Mutating a minibinder against a Nocardioides oxidase family protein

The target was a pyridoxamine 5'-phosphate oxidase family protein from Nocardioides.

Target sequence: MPTLTSMSSSECWQQLGERGVGRIGFDRGRGPRIHPVDYAVHDRRIYVRTSRDSELADFVAMFGDGALVSFEVDQVTDVTDGRWSVLIAARIDTPPTDGEEAALEQPTPTPSGHRGFLVRLSPVEVTGRRLVEVPRGVTSRSTGGSS

Starting binder: MRRERREEREERREEREEIRKKVRRYLRLIRELAEQYHPGISRETLSEIVRAAKRAMRFIVSAGFEGLPEVKEVQRQIDELEEHLR

This is the structural model for those sequences.
């Protein structure tokens, strides 16, 4: 019987790792939009690269500095340490320098004039939950010594 | 000698096409924001909608598209929304 437990902030960041796939939620005034995104983590901030033509890029351009977004990562497969989810409320902005971009991403050749659009999520609240299976042990005295 | 010039010309053409696509996209987004208006809308939500619409329009104007009839129509829609904030 699984038990739902809260995750500490440190556990949440451990589960996110350095990179992964998550979901970002944002609202342009017509209700939430949710998009899958590849992310990288640096100094407990989340970095997402998207195209300059994405809805996310439009959101940042229109709603601007410090707009609130939601970011979520989970593991729904019950093959390891159970299932977990991390939800982060964050403020989104465009990071200040290409230097941070270079430090977080391997340089890649791109056609002249074409560059991705990098956004940074600065967390306001980090919450996580984990379903932990109660161990089902084999109760044996292991008293094979009579054998 | 000027294979770079041809390549630069194609890049400029592609960039201008991308700008035009973004202008059309922003016009749609502004119209969608305007559609959210109803008499019961909160003043906070309406203010955010107007601010976002104005930011998108500033891009359209800076890209040089202010003179298009569809842009002028959308500008009127923004103005009408803003009047509801008074």
């Amino acid at each position: 019987m699984p038990t739902l437990t809260s995750m500490s902030s440190s556990e949440c960041w451990q589960q996110l790792g350095e990179r992964g796939v998550g979901r970002i939620g944002f609202d342009r005034g017509r209700g939430p939009r949710i998009h899958p995104v590849d992310y990288a983590v640096h100094d407990r901030r989340i970095y997402v690269r998207t195209s300059r033509d994405s809805e996310l890029a439009d959101f940042v351009a229109m709603f601007g500095d410090g707009a609130l977004v939601s970011f979520e990562v989970d593991q729904v497969t019950d093959v390891t340490d159970g299932r977990w989810s991390v939800l982060i409320a964050a403020r989104i902005d465009t990071p200040p320098t290409d230097g941070e971009e270079a430090a977080l991403e391997q340089p890649t050749p791109t056609p002249s004039g074409h560059r991705g659009f990098l956004v940074r999520l600065s967390p306001v609240e980090v919450t996580g939950r984990r379903l932990v299976e109660v161990p089902r042990g084999v109760t044996s005295r292991s008293t094979g010594g009579s054998s | 000698m000027r294979r770079e010039r041809r390549e630069e010309r194609e890049e400029r053409r592609e960039e201008r096409e991308e700008i035009r696509k973004k202008v059309r996209r922003y016009l749609r987004l502004i119209r969608e924001l305007a559609e959210q208006y109803h008499p019961g809308i909160s003043r906070e939500t309406l203010s955010e909608i107007v601010r976002a619409a104005k930011r998108a329009m500033r891009f359209i104007v800076s890209a040089g598209f202010e003179g298009l009839p569809e842009v002028k129509e959308v500008q009127r829609q923004i103005d009408e929304l803003e009047e509801h904030l008074r």

Every structure and effect described here was predicted by computer and judged at the interface, not measured.

Step 1. The mutation p.Arg55Thr, in the binder's second helix, was predicted to weaken binding relative to the starting design, our first reference. The arginine had rested against target Met62 and hydrogen-bonded to its backbone. Threonine was probably too short to do either, and the variant could not be placed reliably.

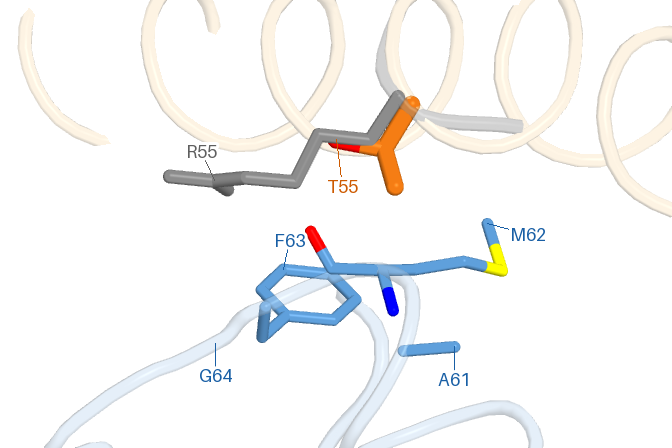
The p.Arg55Thr variant overlaid on the reference pose near target Met62, with the old side chain gray, the new one orange and target residues blue. In every panel, a dashed line is a polar contact in that particular model; the text counts only contacts that most of the models share.

Step 2. Combining p.Gln36Tyr in the first helix with p.Ala52Trp in the second gave a poorer predicted binder. Binder Gln36 had hydrogen-bonded to the backbone of target Gly29, while binder Ala52 had nestled against target Met62 and Phe63. No dependable pose emerged, perhaps because one or both rings lacked room.

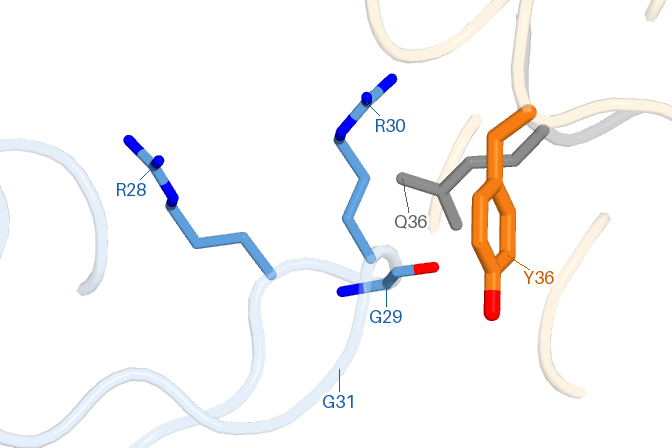
The p.Gln36Tyr mutation overlaid on the reference pose, beside target Arg28 to Gly31.

Step 3. With p.Leu29Ile, in the first helix, the binder was predicted to bind more tightly, and it became the reference. Leucine had touched target Asp58 and Met62; isoleucine kept Met62 and exchanged Asp58 for Arg28. Binder Tyr26 also reached Met62, although binder Gln36 lost its bond to target Gly29. Branching nearer the backbone may have improved the hydrophobic fit around the methionine.

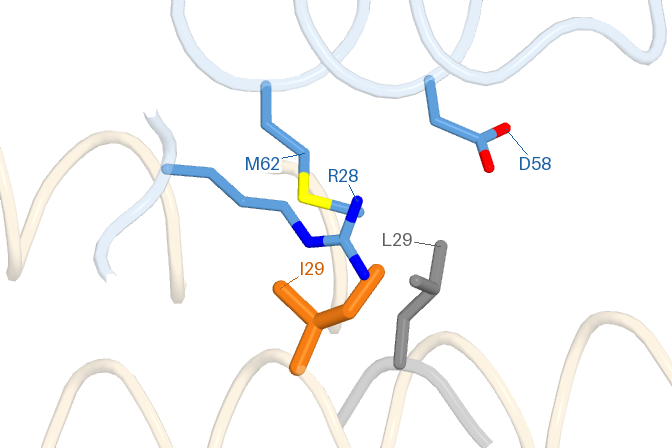
The p.Leu29Ile mutation with target Arg28, Asp58 and Met62.

Step 4. The pair p.Ile29Thr and p.Arg55Gln was predicted to destabilize the complex greatly. In the reference, both binder residues had touched target Met62, and Arg55 had formed a salt bridge with target Asp65. The variant, with less hydrophobic surface at one site and no charge at the other, had no trustworthy pose.

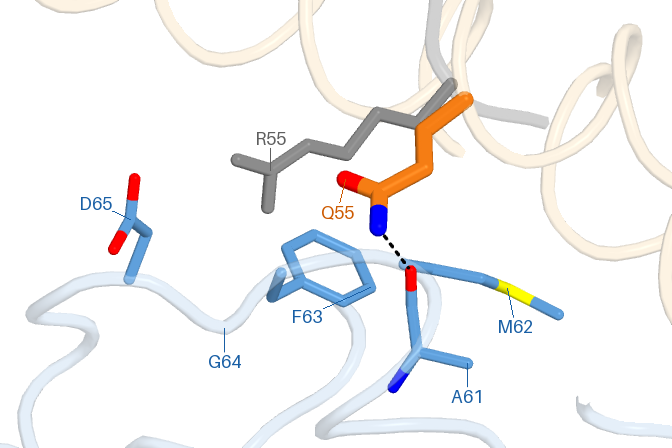
The p.Arg55Gln mutation near target Met62 and Asp65.

Step 5. Together, p.Glu32Trp and p.Arg55Ser were predicted to be very harmful. Glu32, in the binder's first helix, had paired with target Arg30, and binder Arg55 with target Asp65. Neither replacement could form a salt bridge, which may explain why the binder's placement became uncertain.

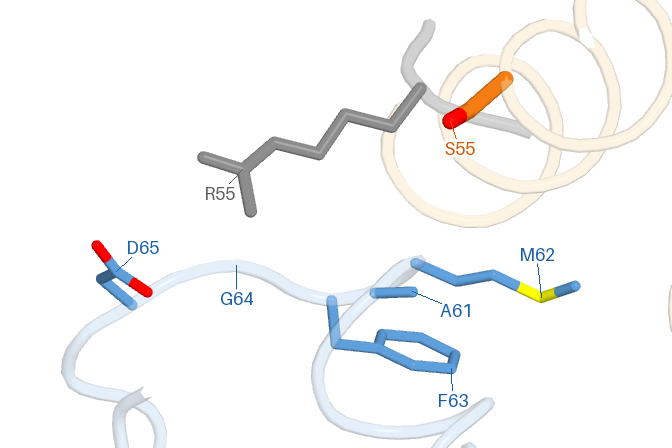
The p.Arg55Ser mutation beside target Ala61 to Asp65.

Step 6. Introducing p.Gln36Ser and p.Ile49Tyr produced a better predicted binder, the new reference. Binder Gln36 had hydrogen-bonded to the backbone of target Arg28; serine bonded to that of Gly29 instead. In the second helix, Ile49 had made no lasting contact, whereas tyrosine reached target Arg28, Gly29 and Phe63 and also bonded to the Gly29 backbone. The ring plausibly filled empty space, though the two mutations' contributions could not be separated.

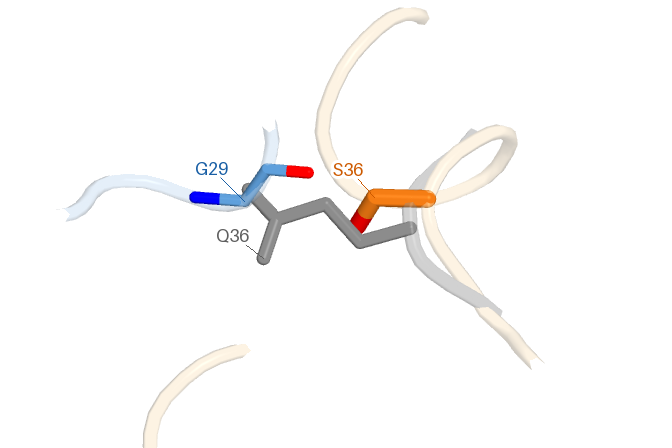
The p.Gln36Ser mutation at target Gly29, with the old binder overlaid on the new pose.

Step 7. Next came p.Tyr26Phe, in the first helix, which was predicted to stabilize the complex and was carried forward. Tyrosine had touched target Met62; phenylalanine touched Asp58 as well, and binder Arg25 gained a contact with target Asp53. Without its hydroxyl, the ring may have sat more comfortably against this target helix.

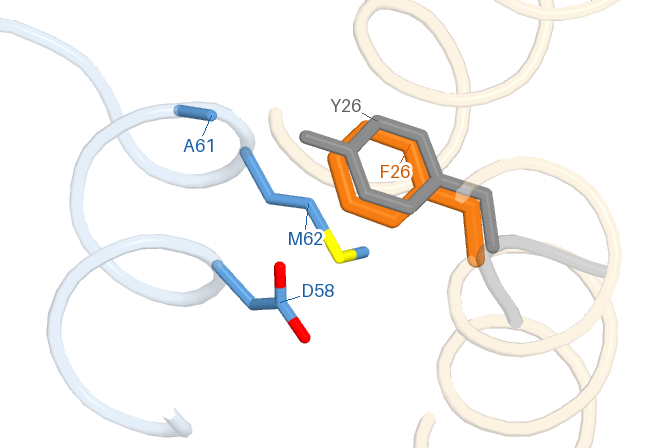
The p.Tyr26Phe mutation with target Asp58, Ala61 and Met62.

Step 8. A variant carrying p.Arg24Leu and p.Phe26Tyr was predicted to bind more weakly. Binder position 24 had no steady contact before or after, and either ring at 26 touched target Asp58 and Met62. The contacts offered no explanation, although the result agreed with the preference for phenylalanine in step 7.

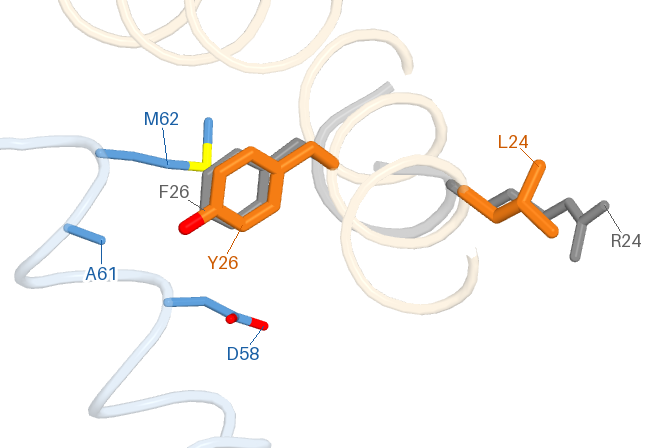
The p.Phe26Tyr and p.Arg24Leu mutations, with target Asp58, Ala61 and Met62.

Step 9. On its own, p.Ala52Ile made a far poorer predicted binder. The alanine's methyl group had lain against target Met62 and Phe63, and with isoleucine no convincing pose was found. Although the surroundings were hydrophobic, they apparently left little room for a larger side chain.

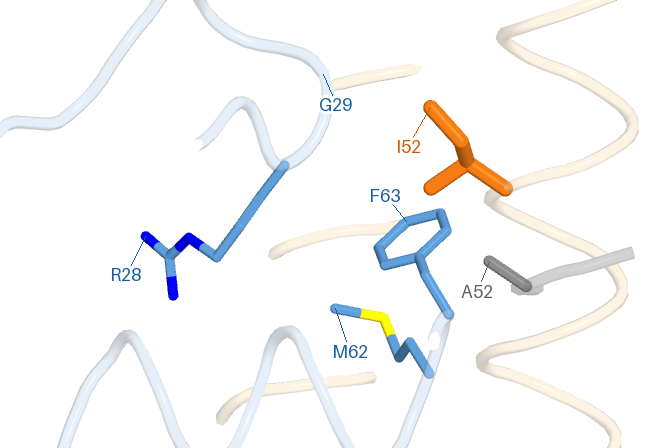
The p.Ala52Ile mutation among target Arg28, Gly29, Met62 and Phe63.

Step 10. With p.Tyr49Phe and p.Arg55Lys, predicted binding was much weaker. Phenylalanine kept the tyrosine's contacts with target Gly29 and Phe63. Lysine still touched target Met62, but bonded to the backbone of Ala61 rather than Met62. Such small shifts hardly explained the loss, though keeping the ring and the charge was evidently not enough.

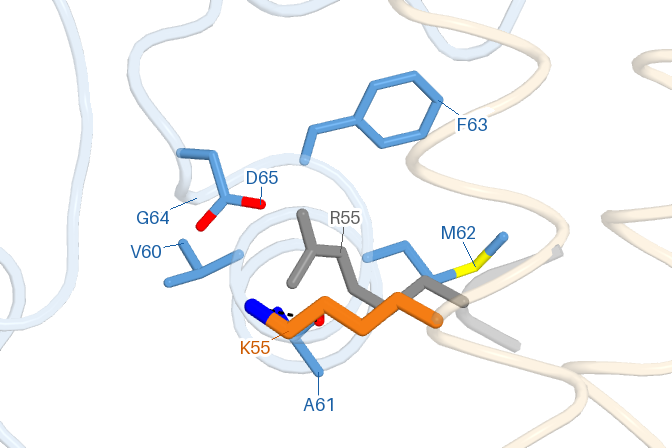
The p.Arg55Lys mutation beside target Val60 to Asp65.

Step 11. Two first-helix mutations, p.Phe26Ser and p.Leu33Tyr, were predicted to destabilize the complex severely. Binder Phe26 had covered target Asp58 and Met62, and binder Leu33 had met target Arg28 and Phe63. The pose became unreliable; serine may have left a gap, tyrosine may have crowded its neighbors, or both.

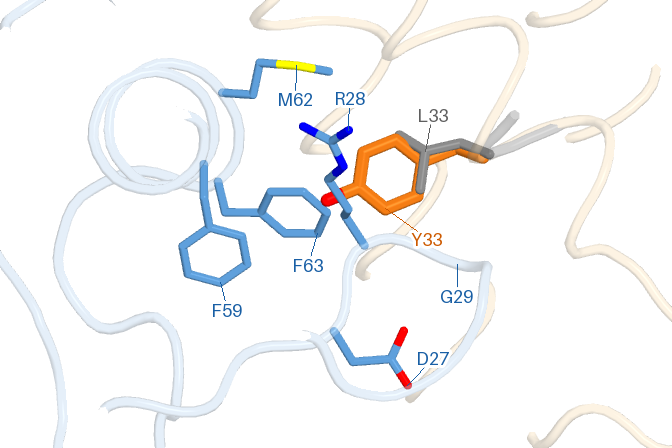
The p.Leu33Tyr mutation overlaid on the reference pose, near target Arg28, Met62 and Phe63.

Step 12. Pairing p.Glu48Leu with p.Arg55Ala, both in the second helix, was predicted to do great harm. Binder Glu48 had leaned on target Phe63, which leucine only grazed despite being more hydrophobic. Alanine still touched target Met62 but lost the arginine's backbone hydrogen bond. Either loss could have contributed.

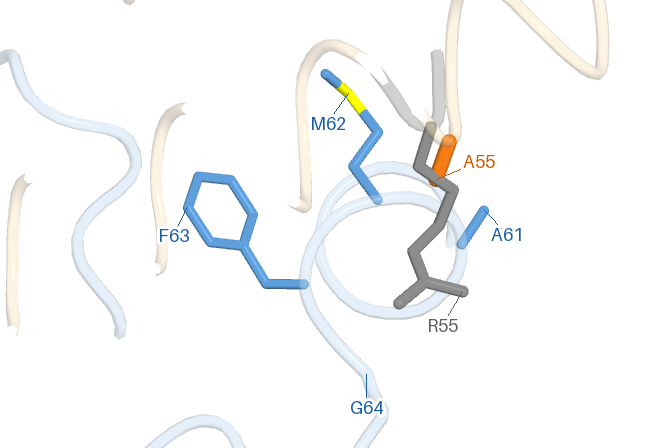
The p.Arg55Ala mutation beside target Ala61 to Gly64.

Step 13. The mutations p.Glu48Asp and p.Ala56Lys yielded a much poorer predicted binder, with no credible pose. In the second helix, Glu48 had contacted target Phe63 and Ala56 target Met62. Aspartate may have fallen short of the ring, while a long, charged lysine may have fitted badly against the methionine.

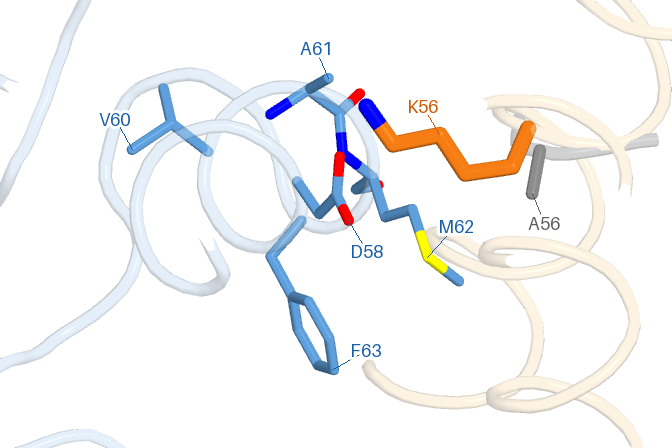
The p.Ala56Lys mutation overlaid on the reference pose, near target Asp58 and Met62.

Step 14. With p.Glu48Gln and p.Tyr49Asn, the binder was predicted to bind more weakly. Both original residues had pressed against target Phe63, and the tyrosine against target Gly29 too. Their replacements merely brushed Phe63, suggesting that this exposed ring needed fuller cover.

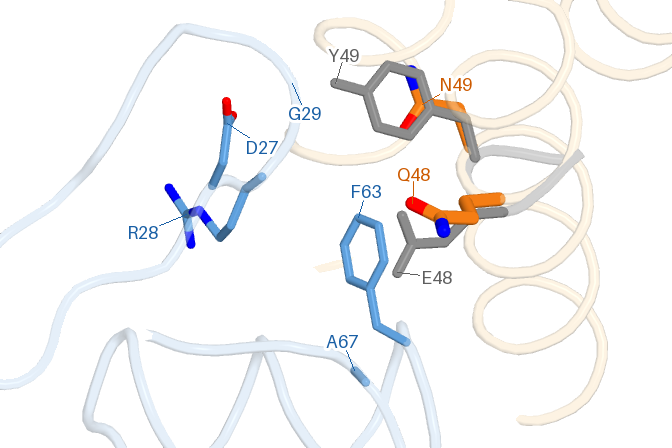
The p.Tyr49Asn and p.Glu48Gln mutations near target Gly29 and Phe63.

Step 15. The single mutation p.Leu33Ala was predicted to be very harmful. Leucine had spanned target Arg28, in a loop, and Phe63, in a helix. Alanine presumably left a hollow between them, and the binder could no longer be positioned with confidence.

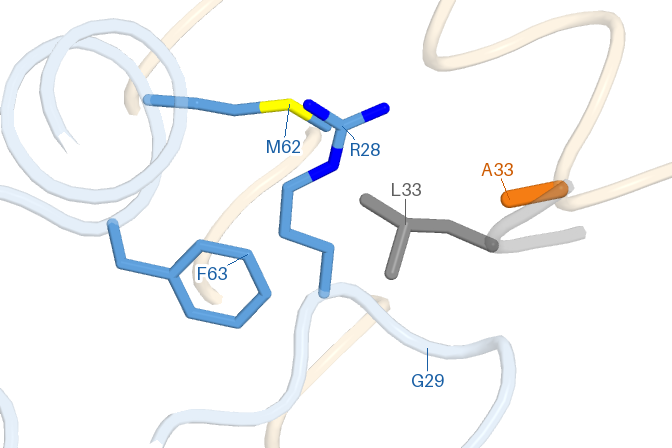
The p.Leu33Ala mutation among target Arg28, Gly29, Met62 and Phe63.

Step 16. Predicted binding was far weaker with p.Arg25Tyr and p.Phe26Met. Arg25, in the binder's first helix, had touched target Asp53 and formed a salt bridge with Asp58, next to where binder Phe26 met Asp58 and Met62. Losing the charge, the rigid phenylalanine ring or both may account for the uncertain pose.

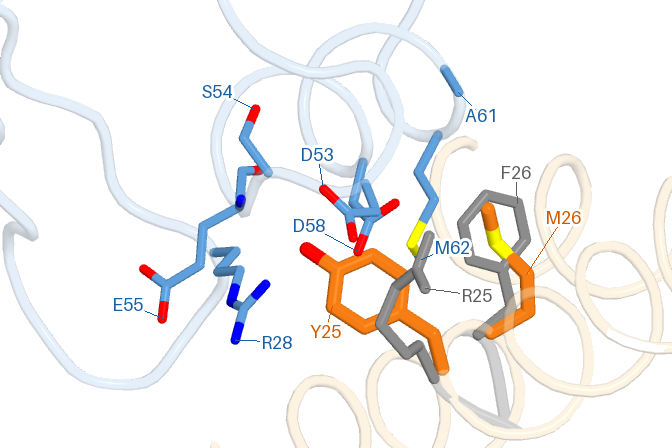
The p.Arg25Tyr and p.Phe26Met mutations overlaid on the reference pose, near target Asp53, Asp58 and Met62.

Step 17. Alone, p.Arg55Met was predicted to destabilize the complex greatly. Methionine still lay against target Met62, but the backbone hydrogen bond disappeared, and binder Leu33 lost contact with target Phe63. A long side chain was thus insufficient, which suggested that arginine's guanidinium group mattered.

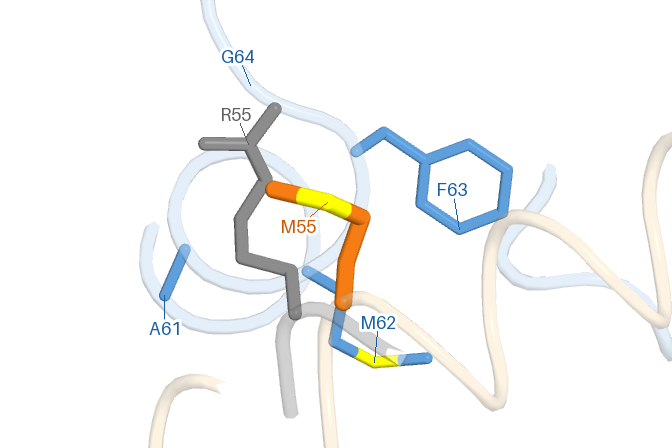
The p.Arg55Met mutation beside target Ala61 to Gly64.

Step 18. The combination of p.Arg25Tyr and p.Ala52Met was a far poorer predicted binder and lacked a reliable pose. Tyrosine could not replace the salt bridge to target Asp58, and methionine added bulk where alanine had met target Met62 and Phe63. Crowding would fit step 9, but either mutation could have been responsible.

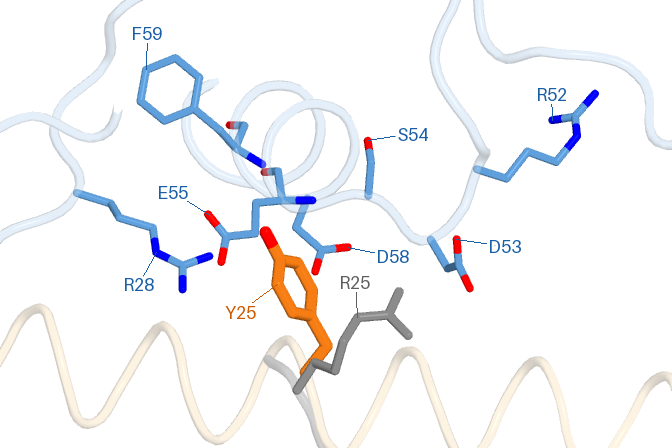
The p.Arg25Tyr mutation overlaid on the reference pose, near target Asp53 and Asp58.

Step 19. The pair p.Glu7Gly and p.Ala56Gly was predicted to be helpful, and the variant became the reference. Position 7, in the binder's first helix, had no steady target contact with either residue. Gly56 scarcely reached target Met62, which alanine had touched, and binder Ala52 lost that contact too. The contacts did not explain the gain, and neither glycine was tested alone.

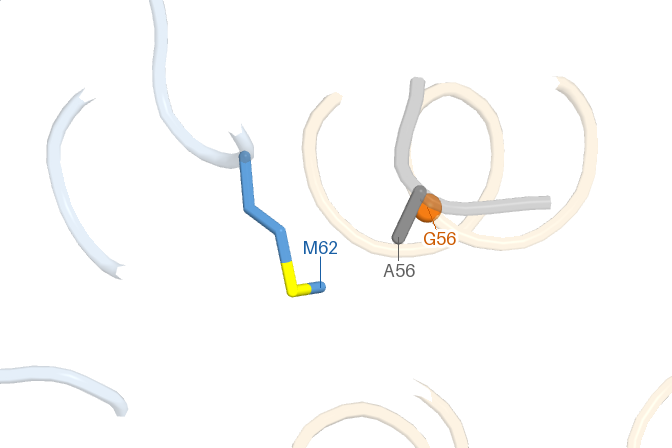
The p.Ala56Gly mutation with target Met62.

That design was the best overall, a far better predicted binder than the start, with a confidently modelled interface. It carried p.Glu7Gly, p.Tyr26Phe, p.Leu29Ile, p.Gln36Ser, p.Ile49Tyr and p.Ala56Gly.

Final binder: MRRERRGEREERREEREEIRKKVRRFLRIIRELAESYHPGISRETLSEYVRAAKRGMRFIVSAGFEGLPEVKEVQRQIDELEEHLR

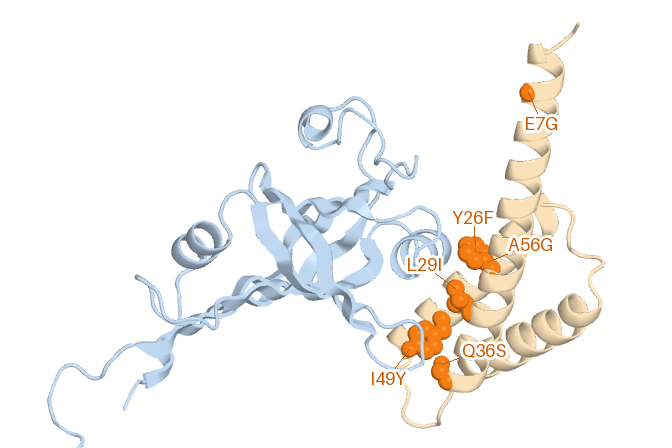
The final complex, with the target pale blue, the binder pale orange and side chains that differ from the start as orange spheres.

So what did this target want? The predictions favored close hydrophobic cover of its Met62 and Phe63. Binder Phe26 and Ile29 met the methionine, while Leu33, Tyr49 and a small Ala52 met the phenylalanine, joined by Glu48. Binder Arg55 also lay against Met62, and every variant replacing it was predicted to bind more weakly, although its polar contacts varied between models and were absent from the final one.

Around this core, the favored designs matched charges, pairing binder Arg25 with target Asp58 and binder Glu32 with target Arg28 and Arg30. They also kept small residues at binder positions 36, against target Gly29, and 56. These preferences were less certain, since those positions were only ever mutated alongside another. The predictions argued most clearly against enlarging binder Ala52, trimming Leu33, restoring the hydroxyl at position 26 or giving up Arg55.